# Binding an Acidic Helix on a Secreted Sphingomonadales Protein

A surface lined with aspartates is awkward to bind. Its carboxylates are comfortable in water, and a partner that covers them must repay the hydration they lose. The site considered here, near the C-terminus of a secreted protein from Sphingomonadales, also mixes in lysines, amides and a tyrosine, each with its own chemical needs.

The target sequence is: MLITTLLLVAMAQSPSAAVDTTRAAFTKCLRDDMKKALEAKVEEAEYEMALKANCSTERAAFRAAVIALGRSGGDSEKVASEDADMQVEDYHANFTDKFKDYKSNNSMPGE

The starting minibinder, 79 residues long, is: DAKAERRLYRAMLMLVRENAEKIRAEGIAIMRETGSRDALRAWLREFFRRNGFTGDLADKTFEELAPDMVDDLESMARR

The two are predicted to dock like this:
Amino acid sequence: MLITTLLLVAMAQSPSAAVDTTRAAFTKCLRDDMKKALEAKVEEAEYEMALKANCSTERAAFRAAVIALGRSGGDSEKVASEDADMQVEDYHANFTDKFKDYKSNNSMPGE
Amino acid sequence: DAKAERRLYRAMLMLVRENAEKIRAEGIAIMRETGSRDALRAWLREFFRRNGFTGDLADKTFEELAPDMVDDLESMARR
């Protein structure tokens, strides 16, 4: 008898917890990516472009979780999607700023 | 309210961007002088409060921002 998928489904998270979990994974990926770019001495403009392509799996999961939370709160698909896209872009801008700060200070983020 | 918290989070991040040099310079100095993540965190909390981010929701939002900010400033201070 196949019971293999029940444990995974039973561990499904609330919309709010899913946002927290996927945010943590997305921001961890962005931080690791930023560290690699700093180590490789990537130029600021190149980093800004590349980070939008990197971490695509984690970004998509975070975006989907934010949409699900907005929908559970009564938002239309359009409103929830616009909110999620804005949050994603806020993280992209924040990490672009962090990259500039670390680069100009000649320092590296911690482990 | 999740939407109110998100708007506050964004406003607080905008304040950080507008004051990035000041926060970096003063945060690094505090970390180097005290060696204390708690002292740095307390300074950051007061910085937000001085700029109008007060009350329970702002305090909750600060708790979500603070670990990342302290980590970054500590890393820069070790340089």
């Amino acid at each position: 008898m196949l019971i293999t998928t029940l444990l995974l489904v039973a561990m499904a998270q609330s919309p709010s917890a899913a946002v927290d979990t996927t945010r943590a994974a997305f921001t961890k990926c962005l931080r690791d990516d930023m560290k690699k770019a700093l180590e490789a001495k990537v130029e600021e403009a190149e980093y800004e472009m590349a980070l939008k392509a990197n971490c695509s799996t984690e970004r998509a999961a975070f975006r989907a979780a934010v949409i699900a939370l907005g929908r559970s709160g009564g938002d239309s698909e359009k409103v929830a999607s616009e909110d999620a896209d804005m949050q994603v872009e806020d993280y992209h801008a924040n990490f672009t700023d962090k990259f500039k700060d670390y680069k100009s200070n000649n320092s590296m983020p911690g482990e | 309210d999740a939407k109110a918290e998100r708007r506050l989070y964004r406003a607080m991040l905008m304040l950080v961007r507008e004051n990035a040099e000041k926060i970096r310079a003063e945060g690094i100095a505090i970390m180097r002088e005290t060696g204390s993540r708690d002292a740095l965190r307390a300074w950051l909390r007061e910085f937000f409060r001085r700029n109008g981010f007060t009350g329970d929701l702002a305090d909750k939002t600060f708790e979500e921002l603070a670990p990342d900010m302290v980590d970054d400033l500590e890393s820069m201070a070790r340089r």

All structures and outcomes here are computed, and none has been checked by experiment.

At the start, the binder's first helix presents Lys3, Arg6, Arg10, Arg17 and Arg24 to target Asp75, Asp83, Asp90, Asp97 and Asp101, respectively. Its third helix and tail lie against target Tyr102 and the loop beyond. Each design modifies the best one so far, called the current lead.

## The middle of the interface

What happens if we change binder arginine 17 to lysine and aspartate 68 to tryptophan? Predicted affinity falls sharply. Arg17 forms a salt bridge with target Asp97, and Asp68 with target Arg31, but the new design has no reliable placement on the target. Either the shorter cation or the bulky neutral ring could be responsible, and the starting design stays.

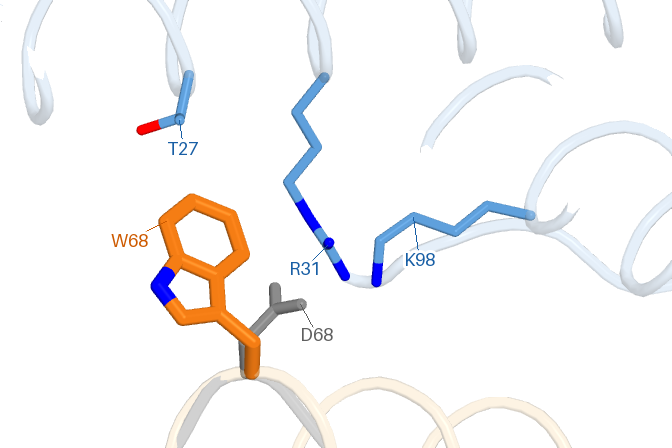
Aspartate 68 to tryptophan is overlaid on the earlier pose near target Thr27, Arg31 and Lys98, with the old side chain gray, the new one orange and target residues blue. Each close-up shows one of several predicted models, with close polar atoms joined by dashes; the text follows the consensus of the predictions, so the two can differ.

What about methionine 69 to lysine alone, in the binder's third helix? Predicted affinity rises, and this becomes the current lead. Methionine has no lasting contact here, whereas lysine forms a salt bridge with target Asp101. Binder Asp68 loses its bridge to target Arg31, so the new pairing appears to be worth more than the one given up.

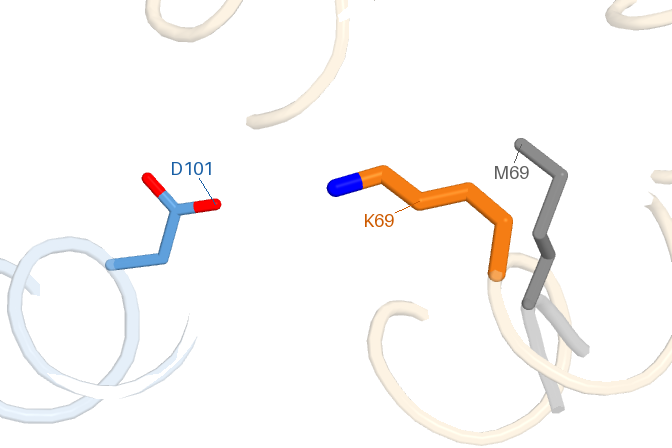
Methionine 69 to lysine is shown with target Asp101.

## The arginine row and the tail

Suppose we change arginine 6 to tryptophan and arginine 79 to tryptophan, at opposite ends of the binder chain? A large fall in predicted affinity follows. Trp6 still rests against target Gln87 but cannot keep arginine's salt bridges to Asp83 and Asp90. In the tail, Arg79 hydrogen bonds to the backbone of target Asn105 and Asn106, while Trp79 bonds to that of Met108 and lies against Ser107 and Met108. Lost charge pairing is a plausible cause, though neither change is tested alone.

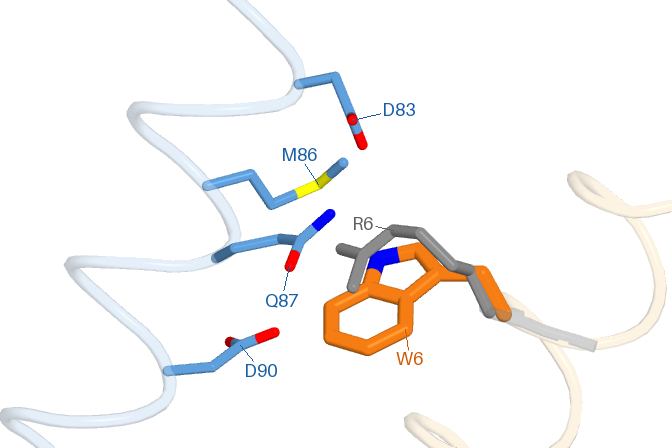
Arginine 6 to tryptophan appears beside target Asp83, Met86, Gln87 and Asp90.

How does the binder's first helix take arginine 6 to lysine with arginine 17 to asparagine? Predicted affinity falls steeply, and no convincing complex emerges. Lysine keeps the charge that faces target Asp83 and Asp90, but lacks arginine's broad, hydrogen-bonding guanidinium group. Asparagine is short and neutral, so it cannot replace the salt bridge to target Asp97.

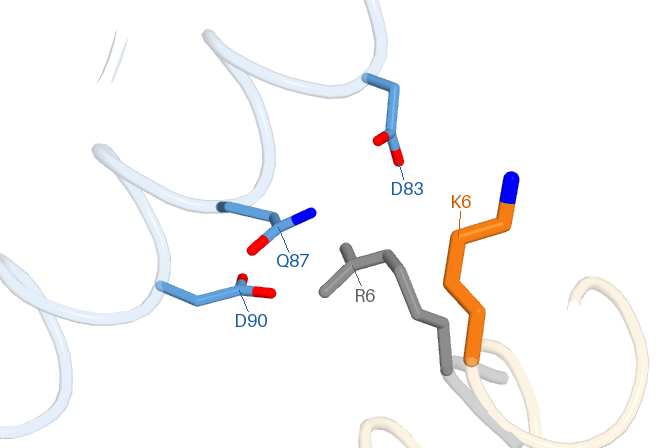
Arginine 6 to lysine is placed on the earlier pose near target Asp83, Gln87 and Asp90.

And if arginine 6 to lysine comes with aspartate 72 to glutamate? Again predicted affinity falls a long way, leaving the binder's position uncertain. In the current lead, Arg6 pairs with target aspartates, while Asp72 bridges to target Lys98 and hydrogen bonds to Tyr102. Both changes preserve charge, which suggests that side-chain length or shape matters at one or both positions.

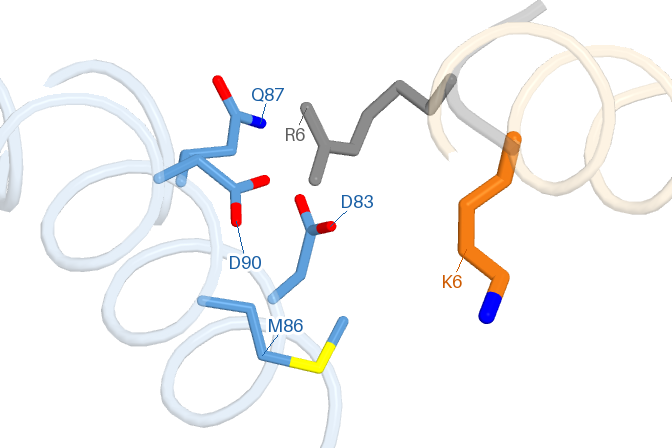
Target Asp83, Met86, Gln87 and Asp90 surround arginine 6 to lysine, overlaid on the earlier pose.

What comes of arginine 17 to lysine, arginine 24 to lysine and arginine 79 to phenylalanine? The design falls far below the current lead in predicted affinity and finds no dependable pose. The first two arginines pair with target Asp97 and Asp101, and the last bonds to the target backbone at Asn105 and Asn106. Lysines may reproduce those pairings poorly, and a phenyl ring offers no hydrogen-bond donor.

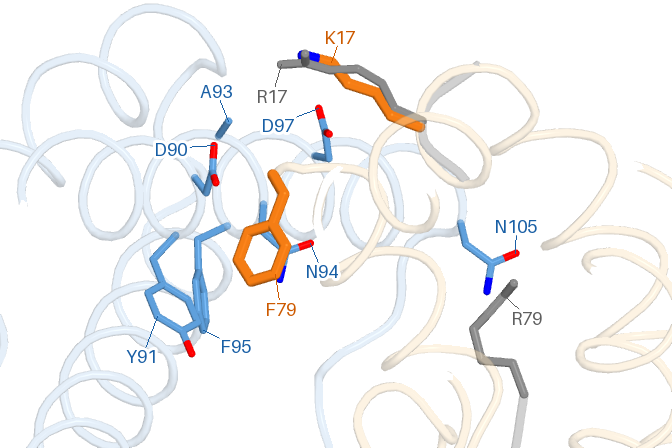
Arginine 79 to phenylalanine and arginine 17 to lysine are overlaid on the earlier pose, with target residues including Asn94, Asp97 and Asn105.

## Along the flanks of the two helices

Where do we land with binder lysine 3 to alanine, lysine 69 to arginine and valine 70 to isoleucine? Predicted affinity falls heavily, and the complex cannot be modelled with confidence. Alanine removes the charge paired with target Asp75, and arginine reshapes the one paired with Asp101. Val70 has no regular partner on the target, so contacts say little about its share.

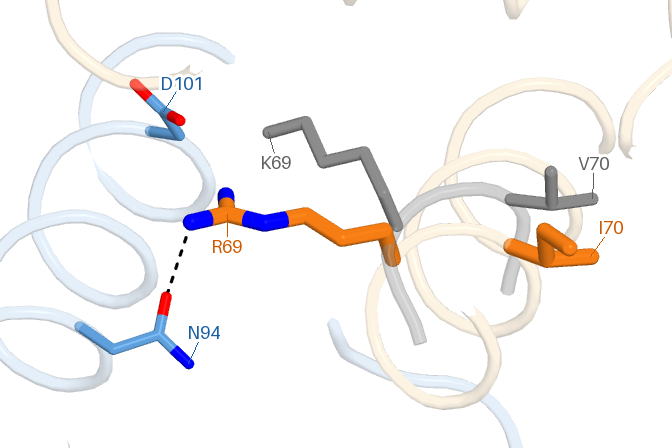
Lysine 69 to arginine and valine 70 to isoleucine are drawn with target Asn94 and Asp101.

What of lysine 3 to valine, leucine 13 to glutamine and alanine 20 to methionine, all in the binder's first helix? Predicted affinity rises, and all three carry forward. Ala20 only grazes target Asp101, whereas Met20 settles against Asp97, Lys100 and Asp101. Gln13 adds a hydrogen bond to target Asn94 where leucine has no stable contact. Binder Arg10 also gains a bond to the backbone of target Met86, and binder Arg24 now leans on target Asn105.

Together these gains seem to outweigh the salt bridges lost between binder position 3 and target Asp75, and between binder Arg6 and target Asp83. Even charged residues have carbon stems that a flexible methionine can cover.

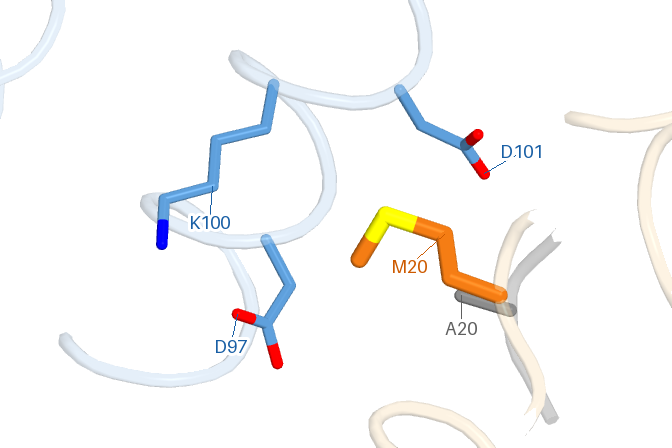
Alanine 20 to methionine is shown with target Asp97, Lys100 and Asp101.

From this new lead, what follows from glutamine 13 to asparagine, arginine 17 to valine and aspartate 72 to tyrosine? There is a steep fall in predicted affinity, with no trustworthy binding arrangement. The shorter amide may miss target Asn94, and the other changes remove the charges paired with target Asp97 and Lys98. Both contacting helices are altered, so the cause cannot be narrowed down.

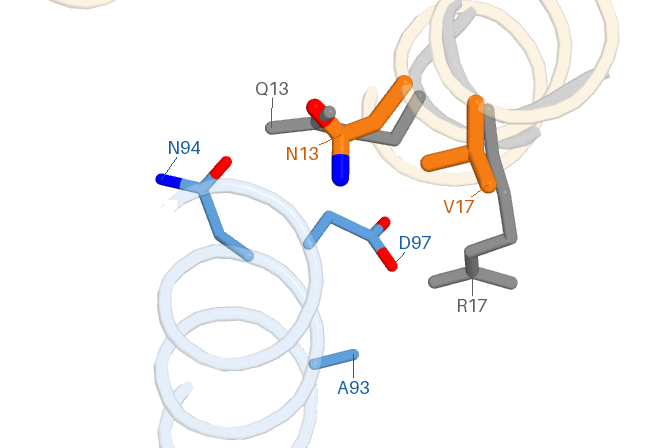
Arginine 17 to valine and glutamine 13 to asparagine sit on the earlier pose near target Ala93, Asn94 and Asp97.

How about glutamine 13 to arginine with methionine 76 to leucine? Predicted affinity falls greatly, and the binder adopts a different pose. Arg13 pairs with target Asp90 in place of glutamine's bond to Asn94. Leu76 keeps none of methionine's packing against target Asp101, Tyr102 and Asn105. A new salt bridge, it seems, need not compensate for a rearranged interface.

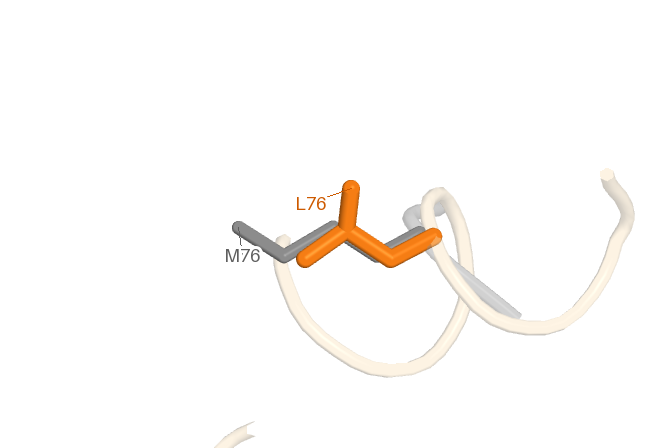
Methionine 76 to leucine is shown with the old binder laid onto the new pose and no target residue near enough to draw.

## The two ends of the target helix

What if the binder takes arginine 6 to glutamate, aspartate 72 to glutamate and methionine 76 to leucine? Its predicted affinity falls sharply, and its placement is unresolved. Arg6 lies against target Gln87 and pairs with Asp90, which a glutamate would probably repel. The other changes may disturb the fit around target Lys98 and Tyr102.

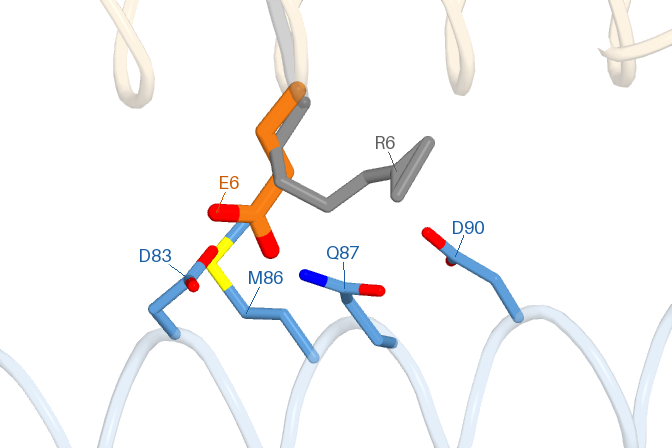
Arginine 6 to glutamate is overlaid on the earlier pose beside target Asp83, Met86, Gln87 and Asp90.

How do arginine 6 to serine and methionine 76 to arginine fare? Here too the fall in predicted affinity is large, without a credible pose. Serine cannot supply the salt bridge to target Asp90. Arginine might seem suited to target Asp101, but it puts a bulky charged group where Met76 also meets the target's Tyr102 ring. Either change could account for the loss.

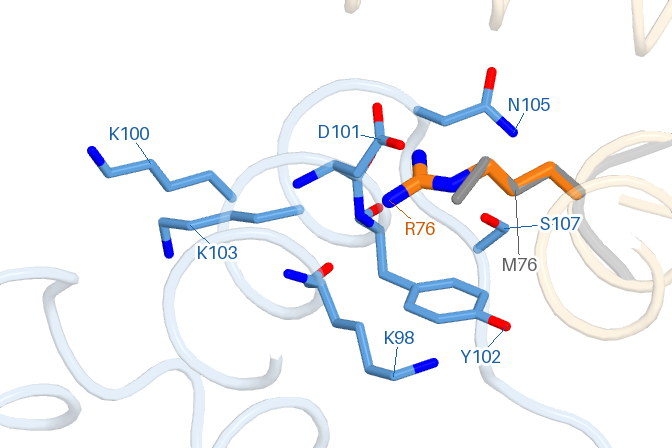
Methionine 76 to arginine is placed on the earlier pose among target residues including Asp101, Tyr102 and Asn105.

## Around the center of the first helix

What does binder glutamate 18 to lysine do by itself? Predicted affinity holds about level, and the change is not kept. Neither side chain engages the target consistently, which suggests that positive charge adds little without a partner within reach.

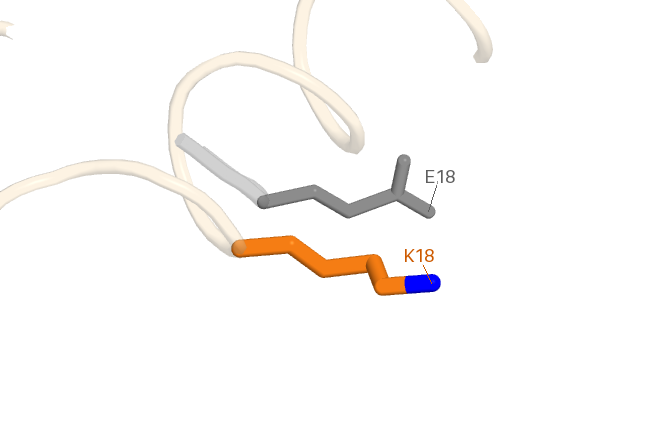
Glutamate 18 to lysine is shown with no target residue close enough to draw.

What results from arginine 17 to histidine, arginine 24 to tyrosine and aspartate 68 to arginine? Predicted affinity falls by a wide margin, and no pose stands out as reliable. Largely neutral rings replace the cations paired with target Asp97 and Asp101. In the current lead, binder Asp68 bonds to target Asn94 and bridges to Lys98, so an arginine there would probably face a like charge.

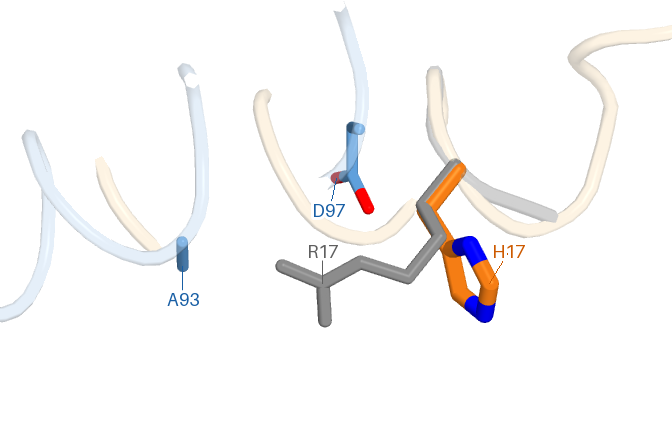
Arginine 17 to histidine is overlaid on the earlier pose near target Ala93 and Asp97.

And binder aspartate 1 to serine with glutamine 13 to lysine? Predicted affinity rises, giving us a new current lead. Position 1 has no persistent target contact before or after, and Lys13 hydrogen bonds to target Asn94 just as glutamine does. These contacts do not explain the gain. A more positive charge near the acidic helix may help, though that is only an inference.

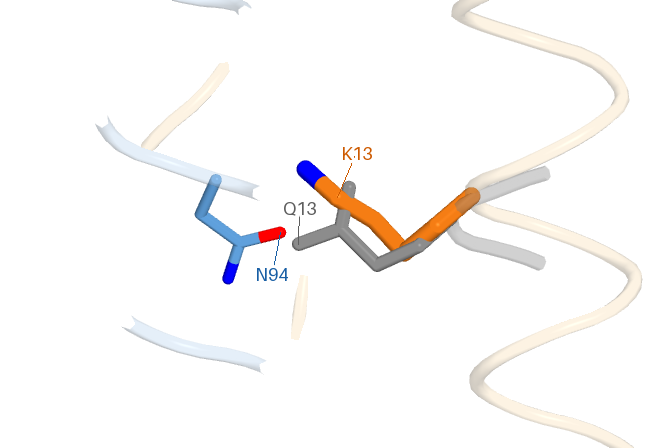
Glutamine 13 to lysine appears with target Asn94.

What is the effect of methionine 20 to tyrosine, methionine 76 to phenylalanine and arginine 78 to valine? Predicted affinity falls markedly, and the binder has no well-defined seat. Met20 covers target Asp97, Lys100 and Asp101, Met76 fits against target Asp101, Tyr102 and Asn105, and Arg78 merely brushes target Gly110. Rigid rings may follow these surfaces less well than methionine, though the valine could also contribute.

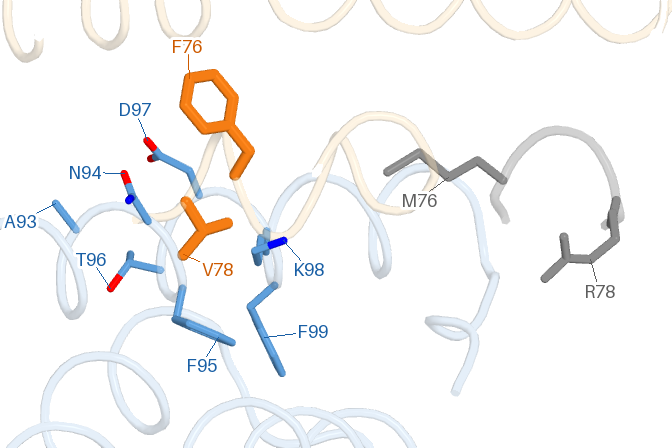
Methionine 76 to phenylalanine and arginine 78 to valine are overlaid on the earlier pose, with target residues Ala93 through Phe99.

## The whole interface

The best design combines aspartate 1 to serine, lysine 3 to valine, leucine 13 to lysine, alanine 20 to methionine and methionine 69 to lysine. Its predicted affinity is far above that of the start, and its interface is modelled with confidence.

Its sequence is: SAVAERRLYRAMKMLVRENMEKIRAEGIAIMRETGSRDALRAWLREFFRRNGFTGDLADKTFEELAPDKVDDLESMARR

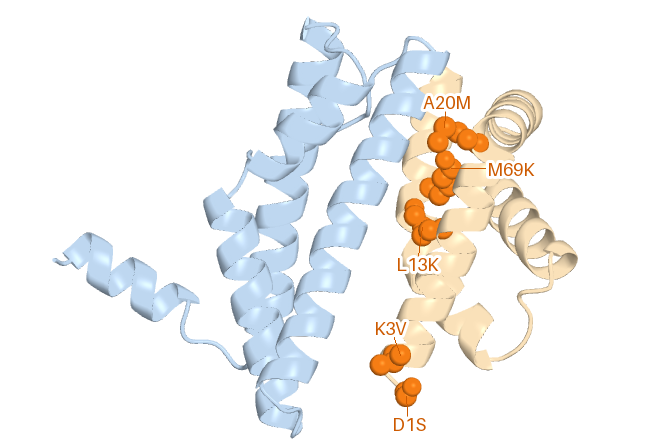
The final complex shows the target in pale blue and the binder in pale orange, with side chains that differ from the start as orange spheres.

What, then, does this target want? On the binder's first helix, the predictions favor arginines aligned with the acidic row: Arg6 and Arg10 at target Asp90, Arg17 at Asp97 and Arg24 at Asp101. Among them, binder Tyr9 and Lys13 offer hydrogen bonds to target Asn94, and Met20 supplies flexible packing.

On the third helix, they favor Asp68 and Asp72 opposite target Lys98, and Lys69 opposite target Asp101. Binder Asp72, the small Ser75 and the pliable Met76 gather around target Tyr102, while Arg79 in the binder's tail bonds to the backbone of target Asn105.

The predictions disfavor designs that replace the contacting arginines, even with lysine, or that exchange Asp72 or Met76, although all such changes come in combinations. They favor keeping that framework and giving underused positions beside it side chains that reach the target.